Mutating a nanobody against a phage head completion protein

The target was a phage head completion protein from Eubacteriales, possibly a single domain of it, and the binder was a 124-residue nanobody. All structures and outcomes here were computed, and none was confirmed by experiment.

Target sequence: MRLRNLKAYTLYKAKYVLDDERNQVLDGYEEIAHIYADIQPCKGEVKVQLYGKEITKYLTVYMNIQEGVEEGLYIEANGKYYEIQAIEKWQTHMRFDIKVVV

Starting nanobody: EVQLVESGGGLVQPGGSLRLSCAASGRTSSIFIMGWYRQAPGKGRELVAGINARTGGTGYADSVKGRFTISRDNAKNTLYLQMNSLRPEDTAVYYCAFKKRYSGGGPSSERTYWGQGTLVTVSS

Computed backbone of the complex, before any changes:
């Protein structure tokens, strides 16, 4: 697979604190790396079956394999934060969906 | 926590069949996607098949369409992968994966739990 239209994005780790009821709540994001990726709307027959109508909450990321990119980290795109989902890897590339944080 | 245990792997000749099972235990509420991934020697882990827990919708990688069937038994929290017409290229460690959704007092989050894997070897 030949990657095209790579753009710079920032990889984040979420920071959590406890509220008065001892629930974890988000307290911001800590920048941990820069990545270069092609981010597209999530689409295709497989994804429609897996996500159903919630597919609009996801984007798909294509990038070269990079250490430190893991499920549960975050990417900021278009003024929103997205949580990284399970990662697929091939010889030189990785692909994963990201879900908008609301 | 969710714990996943795969079984059913083994050595099989090309053209043969195997049925993989994945038993889920622990806090299995809010599972919304279940699937099988595989990792061939020296390669990365890739999605093979998945099923949406709410709709029952299924998706398959192109390399296995028509040969593999994903299914589940909701009463037993068990996921299956029926693998027919096996080829040497299907040789891999197969991992069961359950995606659980969290929606407590913080932002929504989705987390994938992985089994330890079961080896499938397809060779003459």
């Amino acid at each position: 697979m030949r990657l095209r239209n790579l753009k710079a994005y920032t990889l984040y780790k979420a920071k959590y604190v406890l509220d008065d009821e001892r629930n974890q709540v988000l307290d911001g994001y800590e920048e941990i790396a820069h990545i270069y990726a092609d981010i597209q709307p999530c689409k295709g027959e497989v994804k429609v079956q897996l996500y159903g109508k919630e597919i609009t909450k996801y984007l798909t990321v294509y990038m070269n394999i990079q250490e430190g990119v893991e499920e549960g980290l975050y990417i900021e795109a278009n003024g929103k934060y997205y949580e990284i989902q399970a990662i697929e890897k091939w010889q030189t590339h990785m692909r994963f969906d990201i879900k908008v944080v609301v | 926590e969710v714990q996943l245990v795969e079984s059913g792997g083994g050595l099989v000749q090309p053209g043969g069949s195997l049925r993989l099972s994945c038993a889920a235990s622990g806090r299995t509420s809010s599972i919304f996607i279940m699937g099988w991934y595989r990792q061939a020697p020296g390669k990365g882990r890739e999605l093979v098949a998945g099923i949406n827990a709410r709709t029952g919708g299924t998706g398959y990688a192109d390399s296995v369409k028509g040969r593999f069937t994903i299914s589940r038994d909701n009463a037993k929290n068990t996921l299956y992968l029926q693998m027919n017409s096996l080829r040497p290229e299907d040789t891999a460690v197969y991992y069961c994966a359950f995606k659980k959704r969290y929606s407590g007092g913080g932002p929504s989050s989705e987390r994938t739990y992985w089994g330890q894997g079961t080896l499938v070897t397809v060779s003459s």

Residues are numbered sequentially along each chain, without an antibody numbering scheme. In the starting design, binder I33 in CDR1 rested against L50 and Y51 on a target helix, and binder N52 in CDR2 also met L50. CDR3 reached across the target's strands, with binder P107 against Y16 and L26, and binder E110 engaging Y58, E83 and K99. The framework took part too: binder Y37, R45, L47 and W114 lay along the target loop that includes A86, E88 and K89, while binder K65 formed a salt bridge with target E45.

Each variant was made from the best design up to that point, called the parent sequence, and compared with it. Mutations always refer to the binder.

1. S108P, in CDR3, was predicted to strengthen binding. The serine had only grazed target E83, and the proline did the same, so the contacts did not explain the gain. Proline restricts the backbone and may have steadied the loop in a useful shape. This variant became the parent sequence.

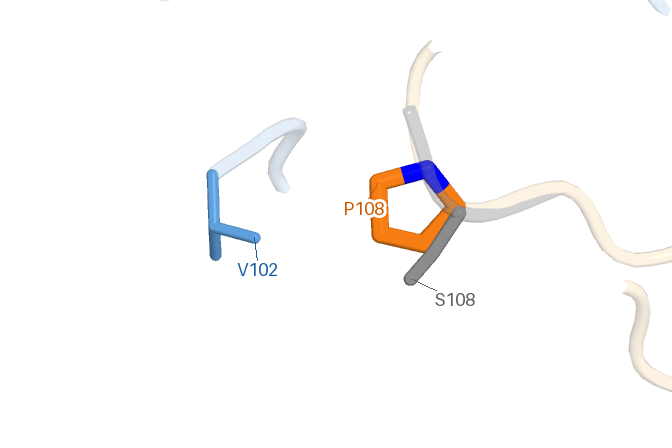
S108P near target V102, with the old side chain in gray, the new one in orange and target residues in blue. The close-ups each come from a single predicted structure, whose polar contacts are dashed; a bond that most other predictions lack is treated as absent in the text.

2. Carrying N52G in CDR2, the nanobody was expected to be a far weaker binder than the parent sequence. The asparagine had lain against target L50 and hydrogen-bonded to its backbone. Glycine has no side chain for either job, a likely reason that the variant could not be placed reliably on the target. N52 stayed.

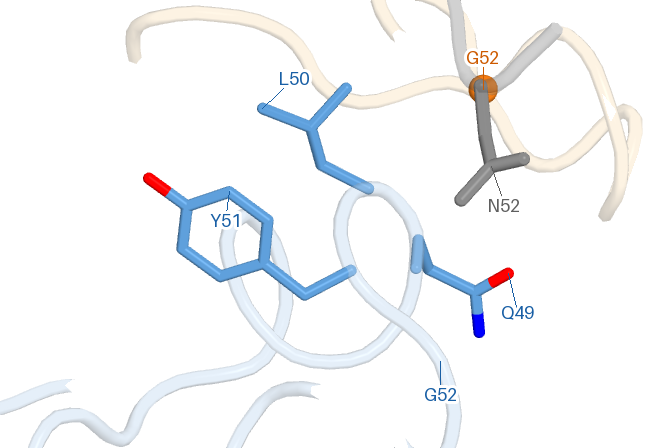
N52G with target Q49, L50, Y51 and G52.

3. G50D, also in CDR2, left the nanobody a much weaker binder in the prediction. The glycine had just brushed target L50, and with aspartate there was no trustworthy model of the complex. A side chain may not have fitted so near the helix, and a charge beside a leucine could have added to the cost. The glycine was kept.

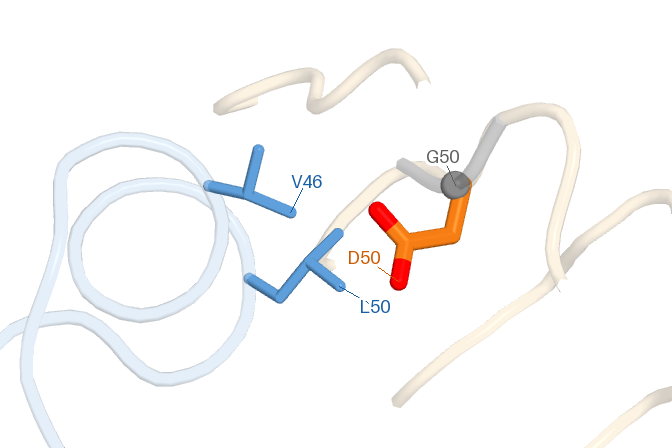
G50D laid onto the parent's pose, with target V46 and L50.

4. N52T, compared with the parent sequence, produced far looser predicted binding, and the binder's position became uncertain. Threonine can form hydrogen bonds, but it is shorter than asparagine and branches close to the backbone. It probably could not reproduce the bond to the backbone of target L50, which suggested that polarity alone was not enough here.

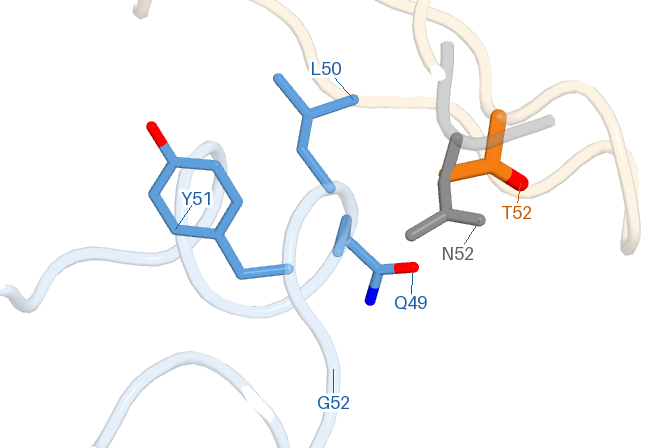
N52T with target Q49, L50, Y51 and G52.

5. K99R/P107I/P108L, all in CDR3, strengthened the modelled binding. Binder K99 had hydrogen-bonded to target Q85, whereas the longer arginine lay against Q85 and bonded to target Y51. At position 107, the proline's contact with target Y16 and L26 gave way to a hydrophobic contact between isoleucine and target V101. L108 made no lasting contact, where the proline had skimmed target E83.

Nearby, binder G105 gained a backbone-to-backbone hydrogen bond with target L26, and binder E110 settled against target Y58, although binder S109 lost its bond to target E83. Removing both prolines may have let the loop rearrange, but no single mutation could be credited. All three entered the parent sequence.

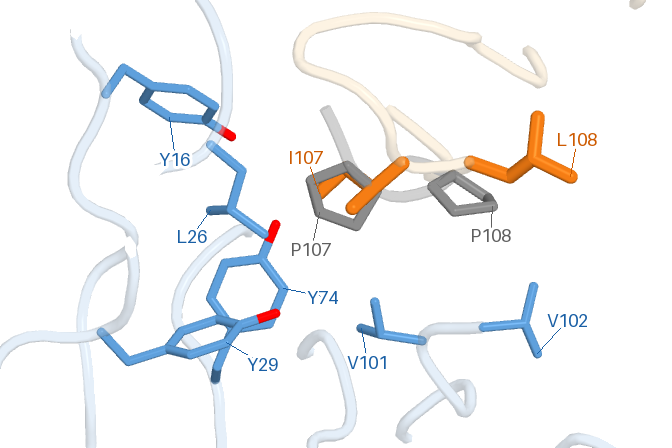
P107I and P108L with target Y16, L26, Y29, Y74, V101 and V102.

6. With R101I in CDR3, the nanobody was probably a weaker binder than the parent sequence, according to the prediction. The arginine had formed a salt bridge with target E54, despite sitting near the like charge of target K99. Isoleucine found no stable partner. Binder E110 gained contact with target Q85 and binder W114 a hydrogen bond to target E71, but these apparently did not make up for the salt bridge. R101 was retained.

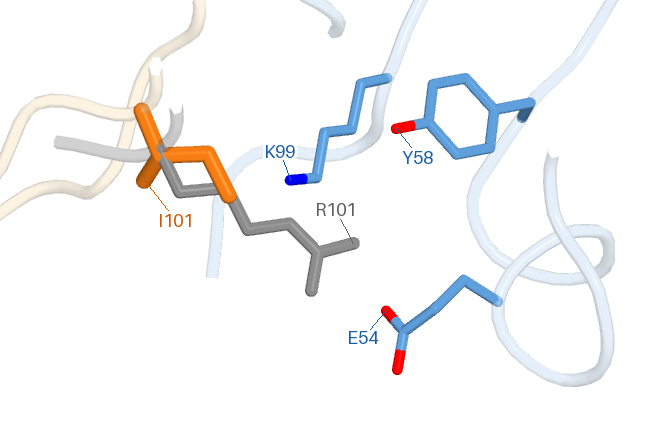
R101I with target E54, Y58 and K99.

7. E110V, in CDR3, made for a far weaker predicted binder. The glutamate had formed a salt bridge with target K99 and a hydrogen bond with target Y58, lying against both, while a backbone hydrogen bond tied it to target E83. Valine is short and uncharged, so it could supply neither polar side-chain interaction. That loss plausibly explained why no dependable binding arrangement emerged.

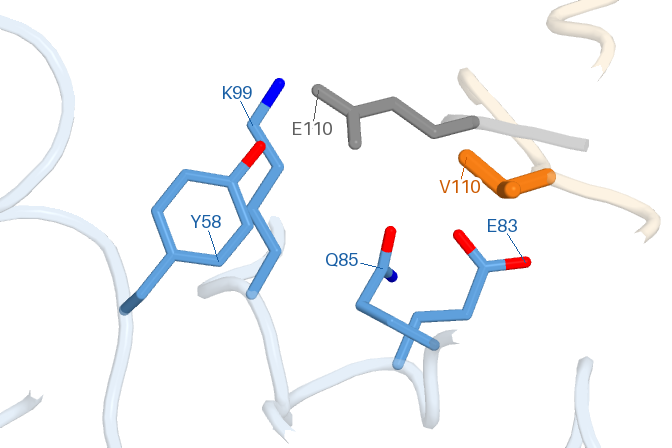
E110V with target Y58, E83, Q85 and K99.

8. Set against the parent sequence, S109F in CDR3 gave looser computed binding. The serine had lightly touched target E83, and the large ring managed only glancing contact with target Y74 and E83. Meanwhile binder G105 lost its backbone bond to target L26, and binder E110 lost its salt bridge with target K99 and its packing against Y58. Binder R45 and W114 picked up interactions with target E71, but the ring seemed to have disturbed more valuable ones. The serine stayed.

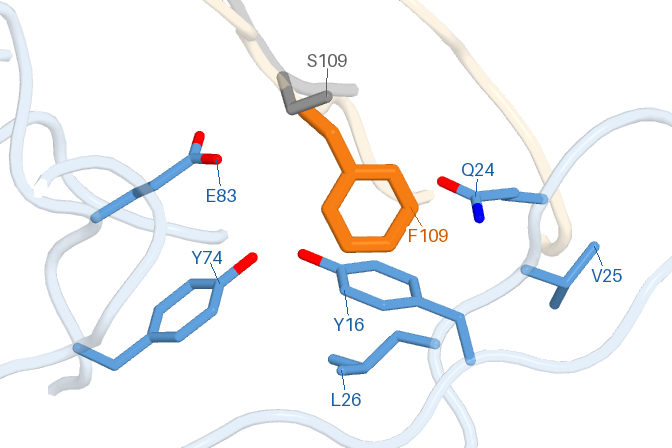
S109F with target Y16, Q24, V25, L26, Y74 and E83.

9. The predicted effect of G50F was to weaken binding greatly. A hydrophobic ring might seem a good partner for target L50, which the glycine had scarcely reached, yet the variant could not be positioned with any certainty. Since aspartate had fared similarly, lack of room looked a better explanation than charge.

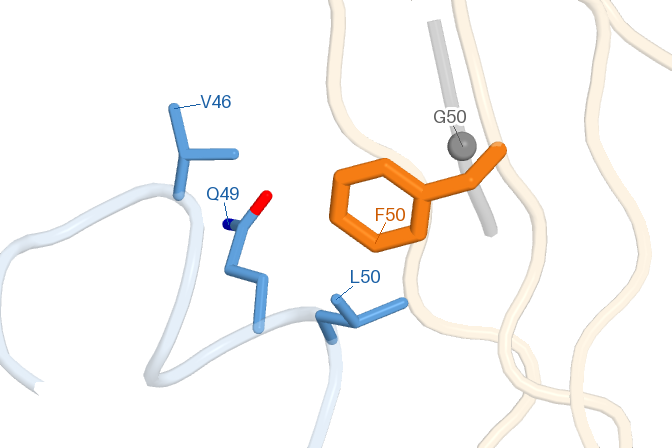
G50F with target V46, Q49 and L50.

10. Carrying G105A in CDR3, the nanobody was expected to bind about as well as the parent sequence. Alanine preserved the glycine's backbone bond with target L26 and added packing against target Y16, Q24 and V25, while binder E110 stopped packing against target Y58. The gains and the loss may have cancelled out. More contact did not amount to a better design, and G105 was kept.

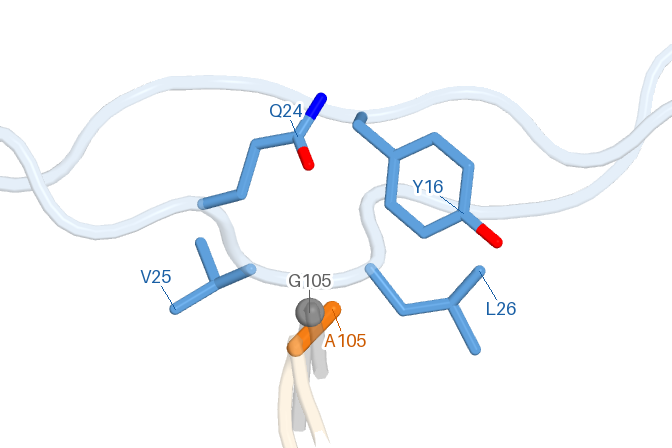
G105A with target Y16, Q24, V25 and L26.

11. G57S/G59F/R101F left the nanobody a much weaker binder by prediction, with no reliable placement on the target. In CDR2, G57 had grazed target Q49, and G59 had grazed target V46, Q49 and L50. New side chains there may have crowded the helix, while phenylalanine at 101 in CDR3 could not form the salt bridge with target E54. Their separate effects were unknown, and none was carried forward.

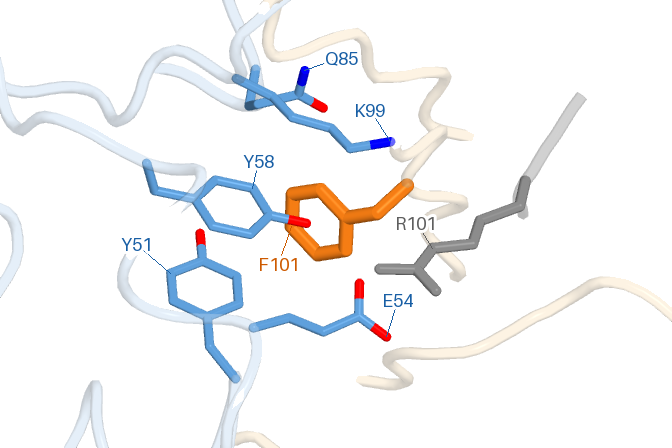
R101F laid onto the parent's pose, with target Y51, E54, Y58, Q85 and K99.

12. E110F produced far looser modelled binding than the parent sequence, and the complex was again poorly defined. A phenyl ring could in principle lie against target Y58 and K99, but it lacks the carboxylate that bonded to them. With both a small and a large hydrophobic replacement faring badly, the glutamate's charge and hydrogen bonding appeared to be what mattered.

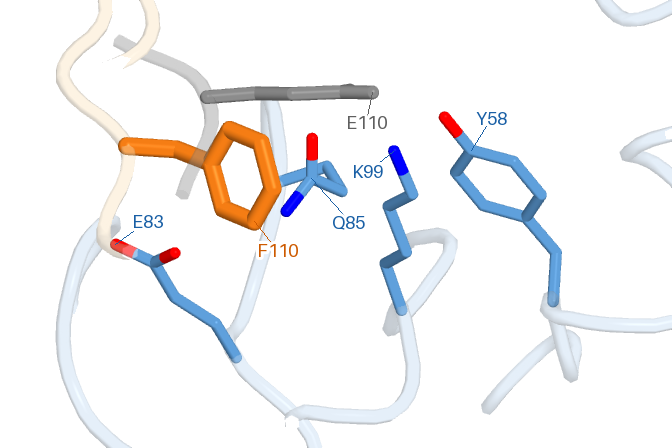
E110F with target Y58, E83, Q85 and K99.

13. G50S was predicted to weaken binding sharply. Serine is small and neutral, yet putting it in place of the glycine beside target L50 also left no credible bound model. Acidic, aromatic and small polar residues had now behaved alike. The position probably needed either the space that glycine leaves or a backbone shape that it allows.

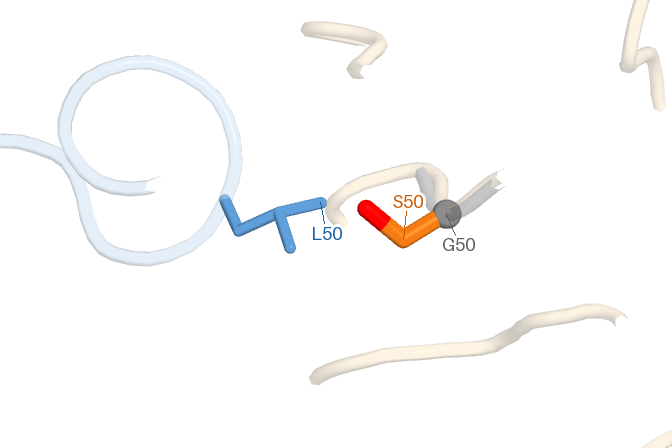
G50S laid onto the parent's pose, with target L50.

14. With N52Y, the nanobody was computed to be a far weaker binder than the parent sequence, and its placement was doubtful. Tyrosine's hydroxyl sits at the end of a bulky ring, probably too far out to replace the asparagine's bond to the backbone of target L50. Taken with glycine and threonine, this pointed to a need for asparagine's particular reach and geometry.

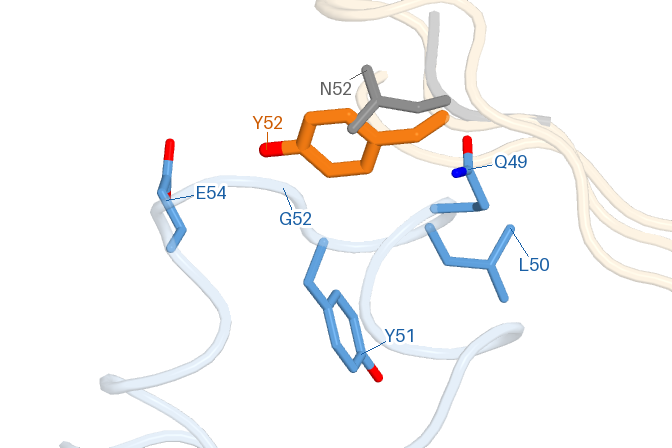
N52Y laid onto the parent's pose, with target Q49, L50, Y51, G52 and E54.

15. I51R, in CDR2, left the nanobody a stronger predicted binder. Like the isoleucine, the arginine made only marginal contact with target L50. The differences lay elsewhere: binder E46 in the framework came to rest against target W90, and binder R101 gained a hydrogen bond to target Y58. The benefit therefore seemed indirect, perhaps a small adjustment in how the nanobody sat. This variant became the parent sequence.

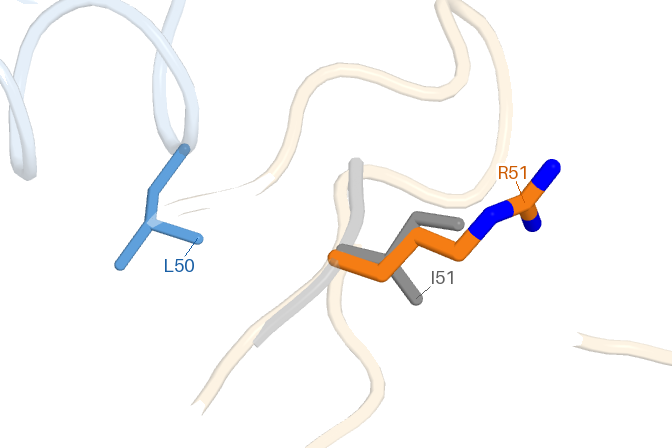
I51R with target L50.

16. R111Y in CDR3, compared with the parent sequence, produced looser predicted binding. Both arginine and tyrosine only skirted target E71, so the contacts offered no clear explanation. The positive charge may have been useful near that glutamate, or may have helped shape the loop. R111 was retained.

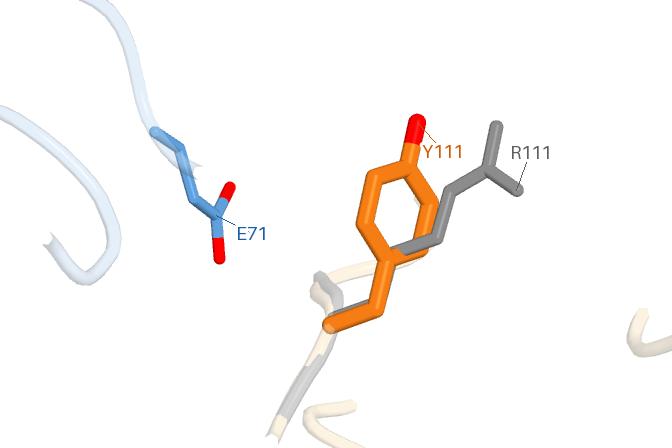
R111Y with target E71.

17. What T58P/G59I/G106N did to the computed binding was weaken it severely, leaving no dependable model of the complex. In CDR2, T58 had brushed target Q49, and G59 had brushed target V46, Q49 and L50. In CDR3, G106 had lightly met target Q24. Proline could have distorted the backbone, or either glycine replacement could have caused crowding, but the causes could not be separated. None was kept.

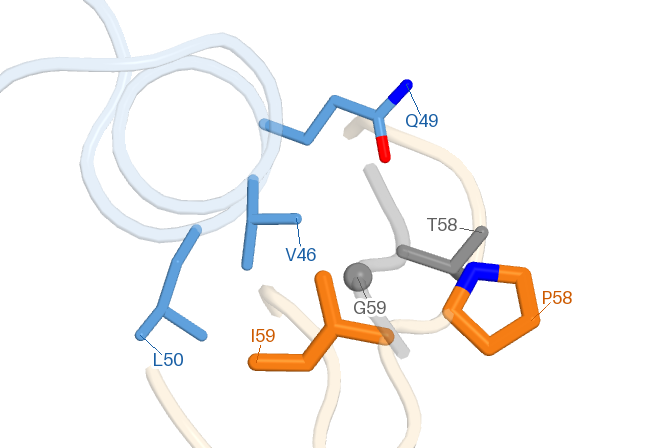
G59I and T58P with target V46, Q49 and L50.

The best design overall was variant 15, which differed from the start by I51R/K99R/P107I/S108L, the leucine having replaced the proline from variant 1. It was predicted to bind far better than the starting nanobody, and its interface was modelled with confidence.

Final nanobody: EVQLVESGGGLVQPGGSLRLSCAASGRTSSIFIMGWYRQAPGKGRELVAGRNARTGGTGYADSVKGRFTISRDNAKNTLYLQMNSLRPEDTAVYYCAFRKRYSGGGILSERTYWGQGTLVTVSS

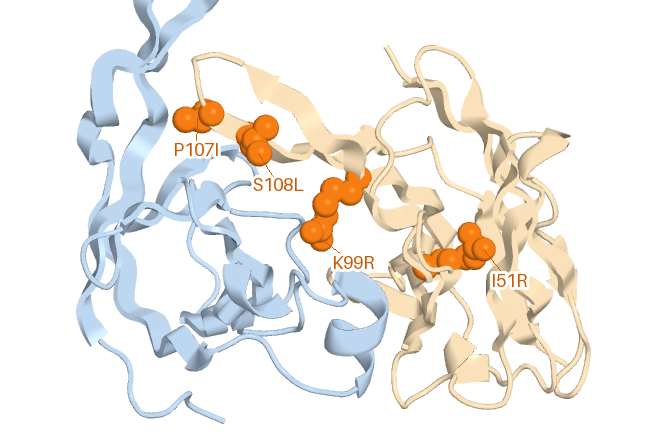
The final complex, with the target in pale blue, the binder in pale orange and side chains that differ from the start as orange spheres.

At the target's helix, the predictions favored hydrophobic side chains at binder F32 and I33 against Y51, with I33 also covering L50. They favored asparagine at binder position 52 to bond to the backbone of target L50, and glycine at binder position 50. Arginine at binder position 51 was preferred to isoleucine, apparently for indirect reasons.

In CDR3, they favored complementary charges: binder E110 for target K99 and Y58, and binder R101 for target E54 and Y58. Binder R99 against target Y51 and Q85, and binder I107 against target V101, belonged to a favorable combination but were not tested separately. Position 105 bonded to the target strand at L26 through its backbone and accepted glycine or alanine. Binder T112 bonded to target E71, and binder R45, E46, L47 and W114 held the target loop from A86 to W90, though none of these was varied.

The predictions argued against hydrophobic replacements at binder positions 101 and 110, aromatic rings at 109 and 111, and every substitution tried at 50 and 52. Bulk at binder position 59 was also suspect, although it was tried only alongside other mutations.